# Mutational analysis of a minibinder against a VOC domain-containing protein

The target was a VOC domain-containing protein from Marinimicrobia bacterium.

Target sequence: MKAPFRKSNHAAVLARDLTAARDFYETVMELELLDSSDEQLVFKTGDSFFYVVHDPDRTGTVLEFSVNDLDAAKDRLLNKGCRIIKWEGKGKDCYLQDPFGMIFNLWEENTEK

Starting binder sequence: GLSEQEIKALIAEVEQAMQEYLEEQAAENGVEDPSDGGWPVLSSDEYANMIERRHELREMLKEVQANQ

This is the structural model for those sequences.
């Protein structure tokens, strides 16, 4: 059975300085802060979740898709022109870039079980 | 409305469910310590909804406390 990629309603921004990011998103953009830790901020934006994830080396936007089989999806994407940005393994950050410049996290979530 | 003590009990229940979720995910994914900061929760609707519920309860608690 085909296992289509599913776009999550989560998106993230990578930021080096979470304190400054919190001030901007919470007070300037007036987003609703749901949680704060040393690793990330979580905001609610309508029916979506918007994250600011600490990254000492990178900035930028990360979209997200989920799949039933992470390793199979990885192989398929690499064979079709995606490249690895960061690959920490199942349950951690697995970022790719597609041939058109979109950076996304790939998450394994098996809906059949 | 709910009492301060009832709201605090509900927050504790959500926090326990959140911890149990992280422990289950760590075991499933082979992560040794889910509290170690390398645990990504970005992708889970279930976990994100628990974060939102906890936030809602915390806001209710602030409101009850402000009215005392």
């Amino acid at each position: 059975m085909k296992a289509p990629f599913r776009k999550s309603n989560h998106a993230a921004v990578l930021a080096r300085d979470l304190t400054a990011a919190r001030d901007f998103y919470e007070t300037v953009m007036e987003l609703e802060l749901l949680d704060s830790s040393d690793e990330q901020l979580v905001f609610k934006t309508g029916d979506s979740f918007f994250y600011v994830v600490h990254d000492p080396d990178r900035t930028g936007t990360v979209l997200e898709f989920s799949v039933n089989d992470l390793d199979a999806a990885k192989d398929r994407l690499l064979n079709k022109g995606c490249r690895i940005i960061k690959w920490e393994g199942k349950g951690k950050d697995c970022y790719l870039q597609d041939p058109f410049g979109m950076i996304f996290n790939l998450w394994e979530e098996n809906t059949e079980k | 409305g709910l009492s301060e003590q009832e709201i605090k009990a509900l927050i504790a229940e959500v926090e326990q469910a959140m911890q149990e979720y992280l422990e289950e995910q760590a075991a499933e994914n082979g992560v040794e310590d889910p509290s170690d900061g390398g645990w990504p929760v970005l992708s889970s609707d279930e976990y994100a909804n628990m974060i939102e519920r906890r936030h809602e309860l915390r806001e209710m608690l602030k409101e009850v406390q402000a009215n005392q």

None of these binders was made or assayed, so every structure and binding effect described here is a prediction.

## 1. S43H and R54W

With S43H and R54W, the binder scored far below the starting design, which remained the running best. In the binder's loop, S43 had hydrogen-bonded to target E64 and N105 and rested against W107, while R54, in the second helix, had formed a salt bridge with target D35. Tryptophan cannot supply that charge, and histidine may have crowded the serine's site. The mutant could not be placed reliably, so neither explanation could be checked.

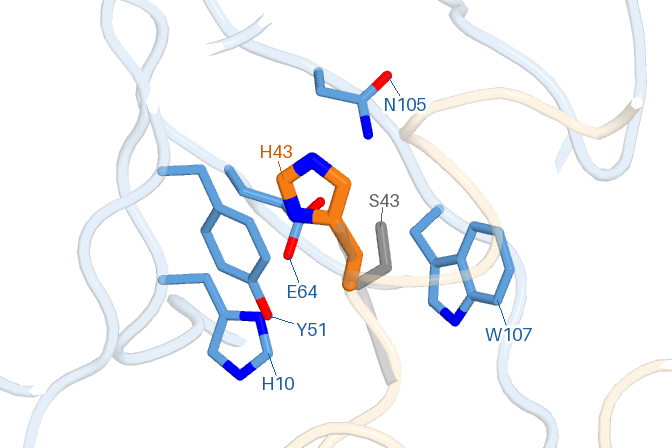
S43H laid onto the earlier pose near target H10, Y51, E64, N105 and W107, with the old side chain gray, the new one orange and target residues blue. Here and below, any dashes link polar atoms that lie close in one sampled model; the discussion ignores those that don't recur across predictions.

## 2. G37L and L42S

The loop mutations G37L and L42S improved predicted binding and gave a new running best. L42 had lain against target Y51, its backbone bonded to H10 and Y51, whereas serine hydrogen-bonded to target Q40 through both backbone and side chain. Position 37 merely exchanged a glancing contact with target E39 for one with G91. Binder P40 and V41 also settled against target W107, although D45 and H55 each lost a hydrogen bond. The benefit may have come from a resettled loop.

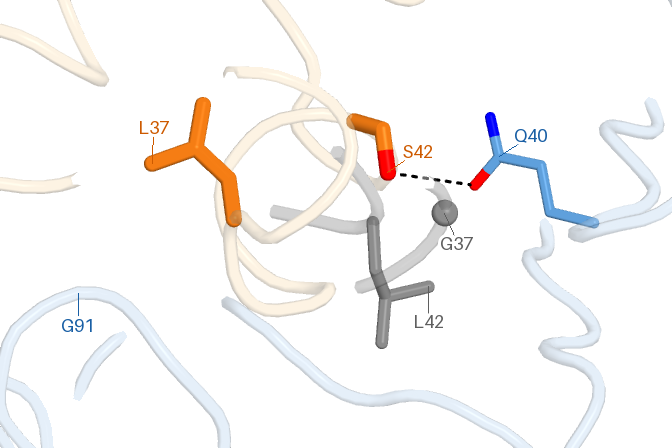
L42S and G37L near target Q40 and G91, with the old binder laid onto the new pose.

## 3. V41T and A48R

V41T with A48R was expected to hurt, and the pair was discarded. In the loop, V41 had packed against target W107, which the more polar threonine only brushed. In the second helix, A48 had met target F49 and Y51, but arginine retained only F49. Either mutation could have been a poor match for these aromatic surfaces.

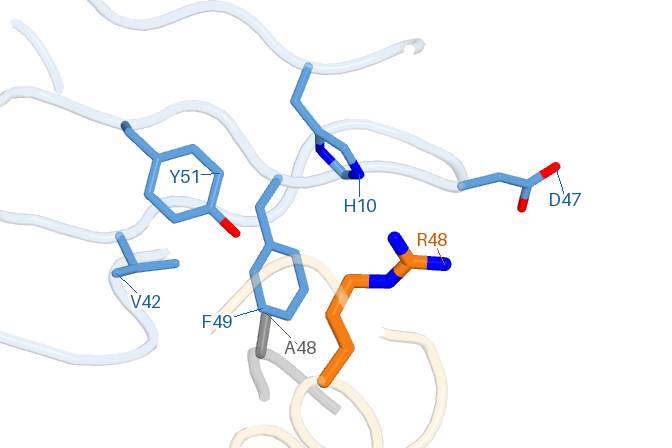
A48R near target H10, V42, D47, F49 and Y51.

## 4. D45E and H55L

The design carrying D45E and H55L scored below the running best and was set aside. Loop residue D45 had touched target F49 and hydrogen-bonded to Y51, while glutamate, longer by a methylene group, made no lasting contact. In the second helix, leucine leaned on target L34 just as H55 had. The visible loss was thus at position 45, although the mutations were not separated.

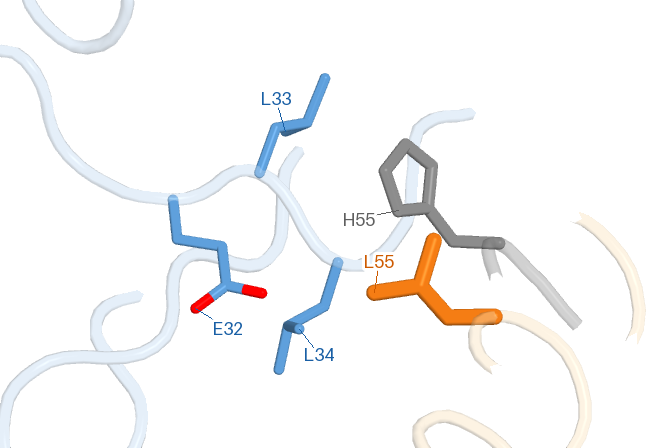
H55L near target E32, L33 and L34.

## 5. N29S and W39L

N29S and W39L together gave what was expected to be a stronger binder, which became the running best. In the first helix, position 29 moved its contact from target G91 to K90. In the loop, W39 had spread across a broad site including target A12, V53, E64, Y95 and N105, and had hydrogen-bonded to Y95. Leucine lay instead against target E39, Q40 and V53, keeping the backbone bond to D93.

Nearby, binder P40 left target E64 and W107 for Y51, the S42 backbone bonded to target H10, and S43 replaced V41 against W107. The smaller side chain may have let the loop seat better, though N29S could also have contributed.

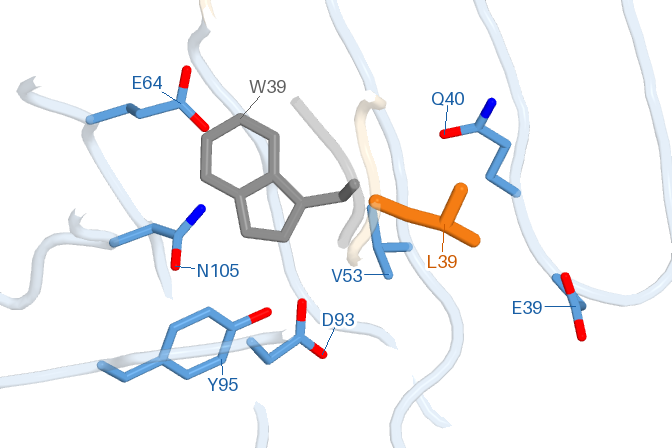
W39L near target E39, Q40, V53, E64, D93, Y95 and N105.

## 6. P40D and E52P

P40D and E52P sharply reduced predicted binding, and neither was kept. Loop residue P40 had sat against the rings of target H10 and Y51. In the second helix, E52 had lain along target L34 and F49 while forming a salt bridge with K44. No dependable arrangement emerged for the mutant. Plausibly, aspartate put charge where a nonpolar ring had fitted, while proline removed the salt bridge and disturbed the helix.

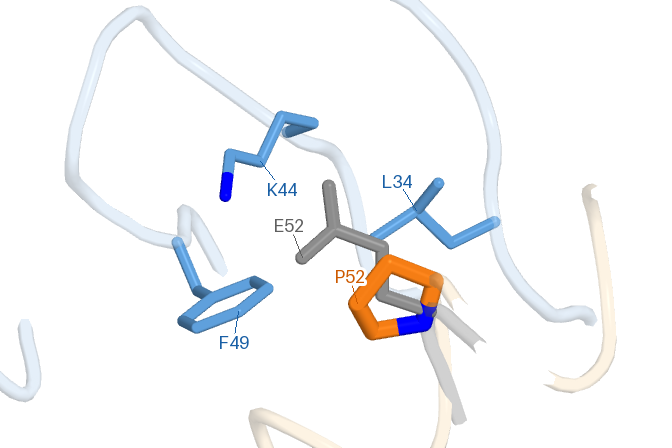
E52P laid onto the earlier pose near target L34, K44 and F49.

## 7. Q5E

Q5E left predicted binding essentially unchanged and was not adopted. Neither glutamine nor glutamate at this position in the first helix engaged the target consistently, so the added charge apparently had little to act on.

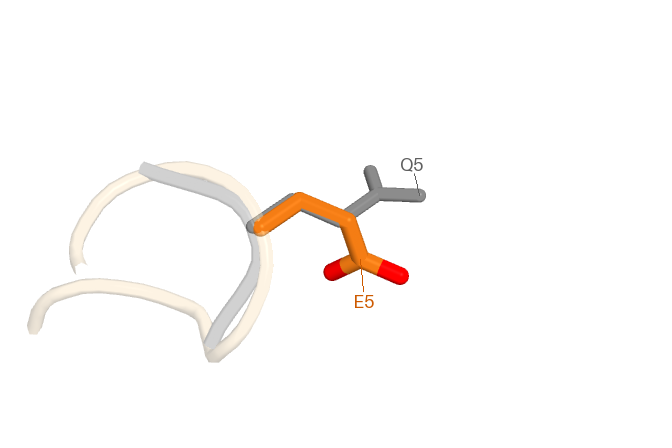
Q5E, with no target residue close enough to be drawn.

## 8. L39W and P40V

Combining L39W with P40V gave a design that scored below the running best, which was retained. Tryptophan regained much of its broad site and its hydrogen bond to target Y95, but gave up leucine's contacts with target E39 and Q40. Valine met target W107 rather than H10 and Y51. Further along the loop, S42 lost its backbone bond to target H10, and S43 lost both W107 and a hydrogen bond to E109. Filling the broad site seemed to come at the neighbours' expense.

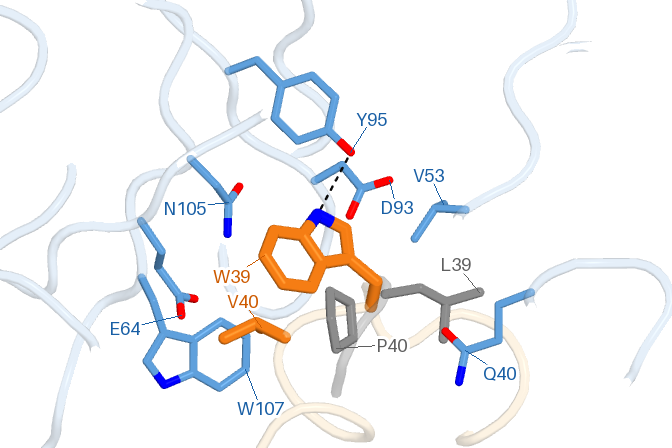
L39W and P40V near target Q40, V53, E64, D93, Y95, N105 and W107.

## 9. V41F and R58S

V41F and R58S were together expected to weaken binding and were not carried forward. Loop residue V41 had only grazed target H10 and W107, whereas phenylalanine reached A12, Y51, V53, V62, E64 and N105, largely the site once occupied by W39. Meanwhile, binder P40 lost target H10 and Y51, and L39 lost target E39. Position 58, in the second helix, had no persistent partner in either form. A large ring may again have displaced useful loop contacts.

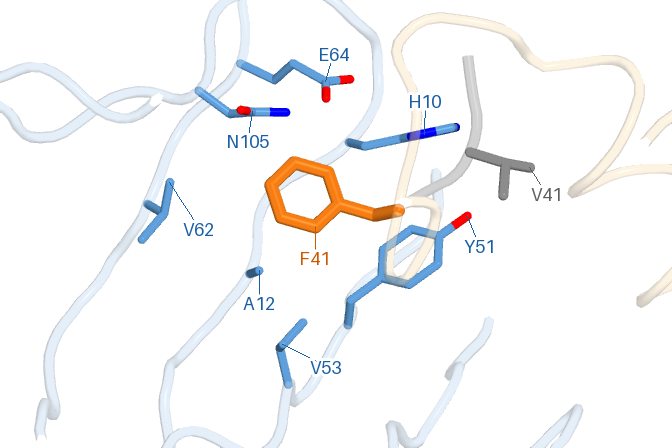
V41F near target H10, A12, Y51, V53, V62, E64 and N105, with the old binder laid onto the new pose.

## 10. E28V and R54Y

The binder bearing E28V and R54Y was expected to be much weaker and was dropped. E28, in the first helix, had made only marginal contact with target K90, while R54 had paired with target D35. The mutant's position on the target was uncertain. As in design 1, an aromatic residue had replaced the arginine, suggesting that the salt bridge mattered, but both designs carried a second mutation.

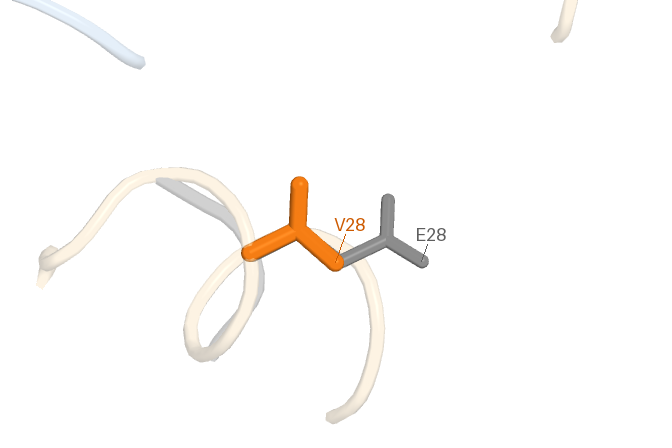
E28V, with no target residue close enough to be drawn.

## 11. L39V

L39V alone greatly reduced predicted binding, so leucine stayed. Of leucine's contacts with target E39, Q40 and V53, valine preserved only Q40, and the backbone bond to target D93 disappeared. Valine is shorter and branches closer to the backbone, so it probably lacked the reach shared by leucine and tryptophan, both of which touched V53.

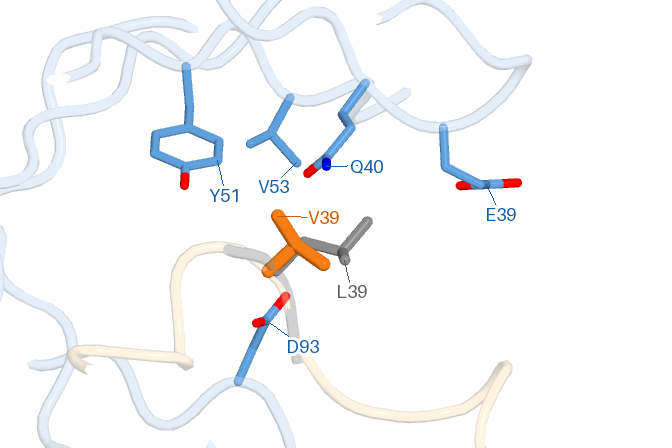
L39V near target E39, Q40, Y51, V53 and D93.

## 12. S42K

S42K was expected to hurt, and serine was retained. The S42 backbone had hydrogen-bonded to target H10 and W107; lysine formed a salt bridge with target E39 instead. Binder L39 lost target E39 and Q40, S29 lost K90, and P40 shifted toward E64, N105 and W107. The new charge pair apparently did not compensate for the rearranged loop.

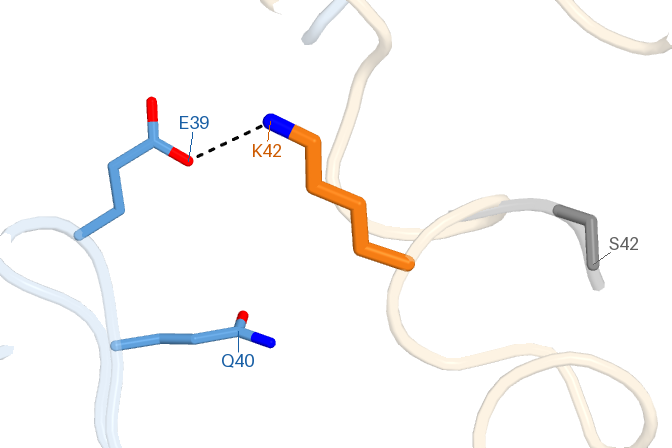
S42K near target E39 and Q40, with the old binder laid onto the new pose.

## 13. S44T and A48I

With S44T and A48I, the design scored far below the running best and was abandoned. The backbone of loop residue S44 had bonded to target H10, and A48 had fitted against target F49. Both replacements add branched bulk, which these close approaches may not have accommodated, although the modelled complex was too uncertain to show this.

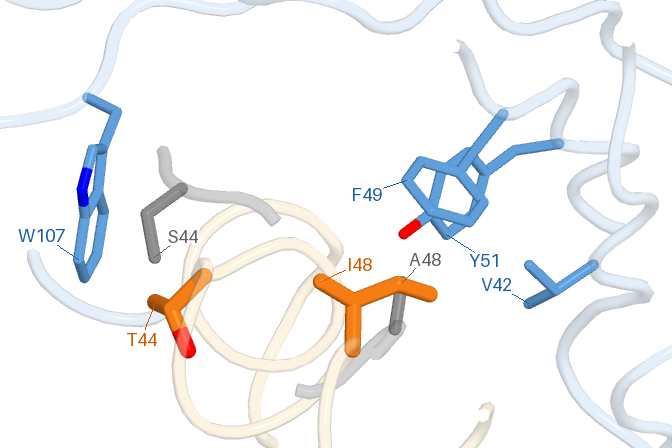
A48I and S44T near target V42, F49, Y51 and W107.

## 14. Q25L

Q25L was expected to help, and this design became the running best. Glutamine at this position in the first helix had found no stable partner, whereas leucine packed against target W107. An aliphatic side chain suits the largely nonpolar indole ring, so this added contact was the likely source of the gain.

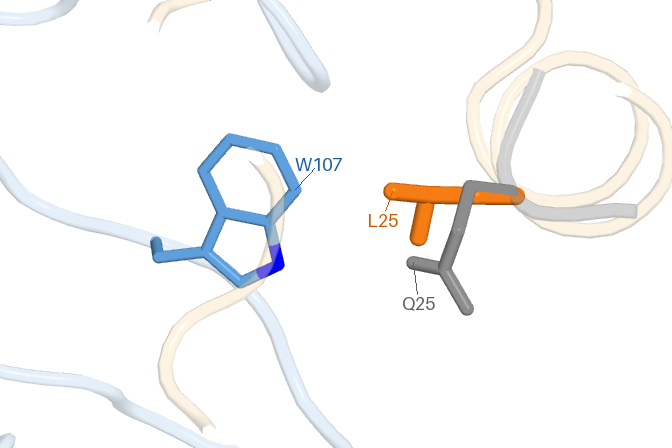
Q25L beside target W107.

## 15. L39W and S42L

Restoring the starting residues through L39W and S42L was expected to give a far weaker binder, and the running best stood. Tryptophan returned to its broad site and bonded to target Y95, but leucine lost the backbone bond that S42 had made to target H10 and gained nothing durable. Binder P40, S43 and D45 also lost target H10, W107 and F49, respectively. Extensive tryptophan contacts again coincided with losses along the loop.

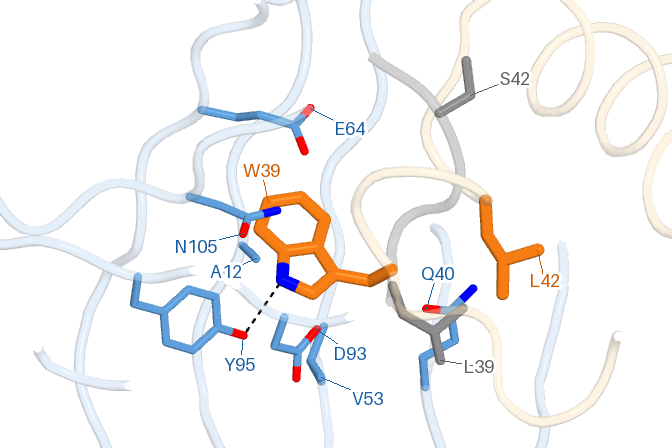
L39W and S42L near target A12, Q40, V53, E64, D93, Y95 and N105.

## 16. S42P and E52I

Predicted binding was reduced by S42P with E52I, so neither was adopted. Proline, which has no backbone NH, touched target W107 but lost the bond to H10, and binder S43 lost target W107 and E109. Isoleucine kept target F49 but gave up L34 and the K44 salt bridge. A new salt bridge between binder R58 and target D35 was apparently insufficient to offset these losses.

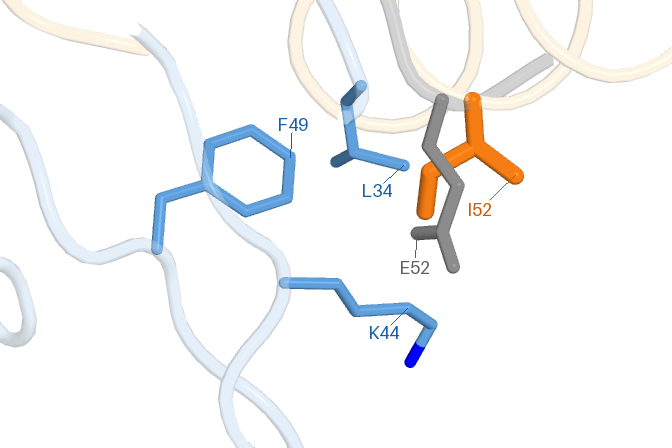
E52I near target L34, K44 and F49.

## What the predictions favored

Design 14 was the best overall. It carried Q25L, N29S, G37L, W39L and L42S, scored far above the starting design, and had a confidently modelled interface.

Final binder sequence: GLSEQEIKALIAEVEQAMQEYLEELAAESGVEDPSDLGLPVSSSDEYANMIERRHELREMLKEVQANQ

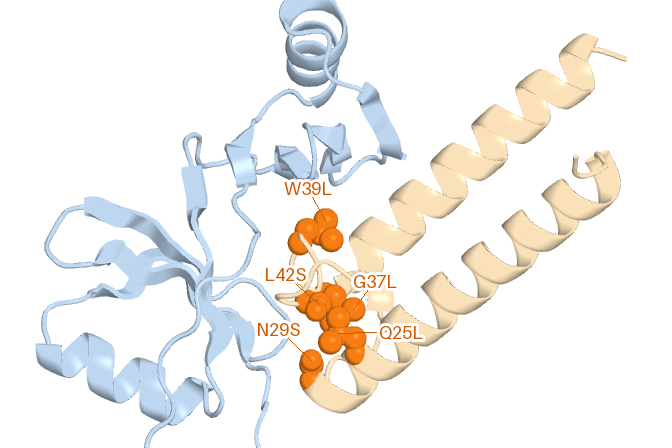
The final complex, with the target pale blue, the binder pale orange and side chains that differ from the start shown as orange spheres.

The predictions favored a binder loop of modest side chains, with the backbone at S42 and S44 bonded to target H10. Leucine at 39 reached target E39, Q40 and V53, proline at 40 met H10 and Y51, serine at 43 engaged W107 and E109, and aspartate at 45 contacted N9 and F49. Binder S29, V31, L37 and G38 lined the target's K90–K92 loop, and a nonpolar residue at 25 added packing against W107.

In the second helix, the favored pattern was a small A48 against target F49, a hydrophobic I51 against L34, and complementary charges: binder E52 with target K44, and R54 with D35. Binder H55 added a hydrogen bond to target E32. Support for most of these choices came only from paired mutations or modelled contacts.

The clearest changes to avoid were valine at 39 and lysine at 42, each tried alone. Paired mutations also argued against large rings at 39 or 41, added bulk at 42–45 or 48, and loss of either helical salt bridge. Preserving the fit of the whole loop appeared to matter more than enlarging the footprint of any one residue.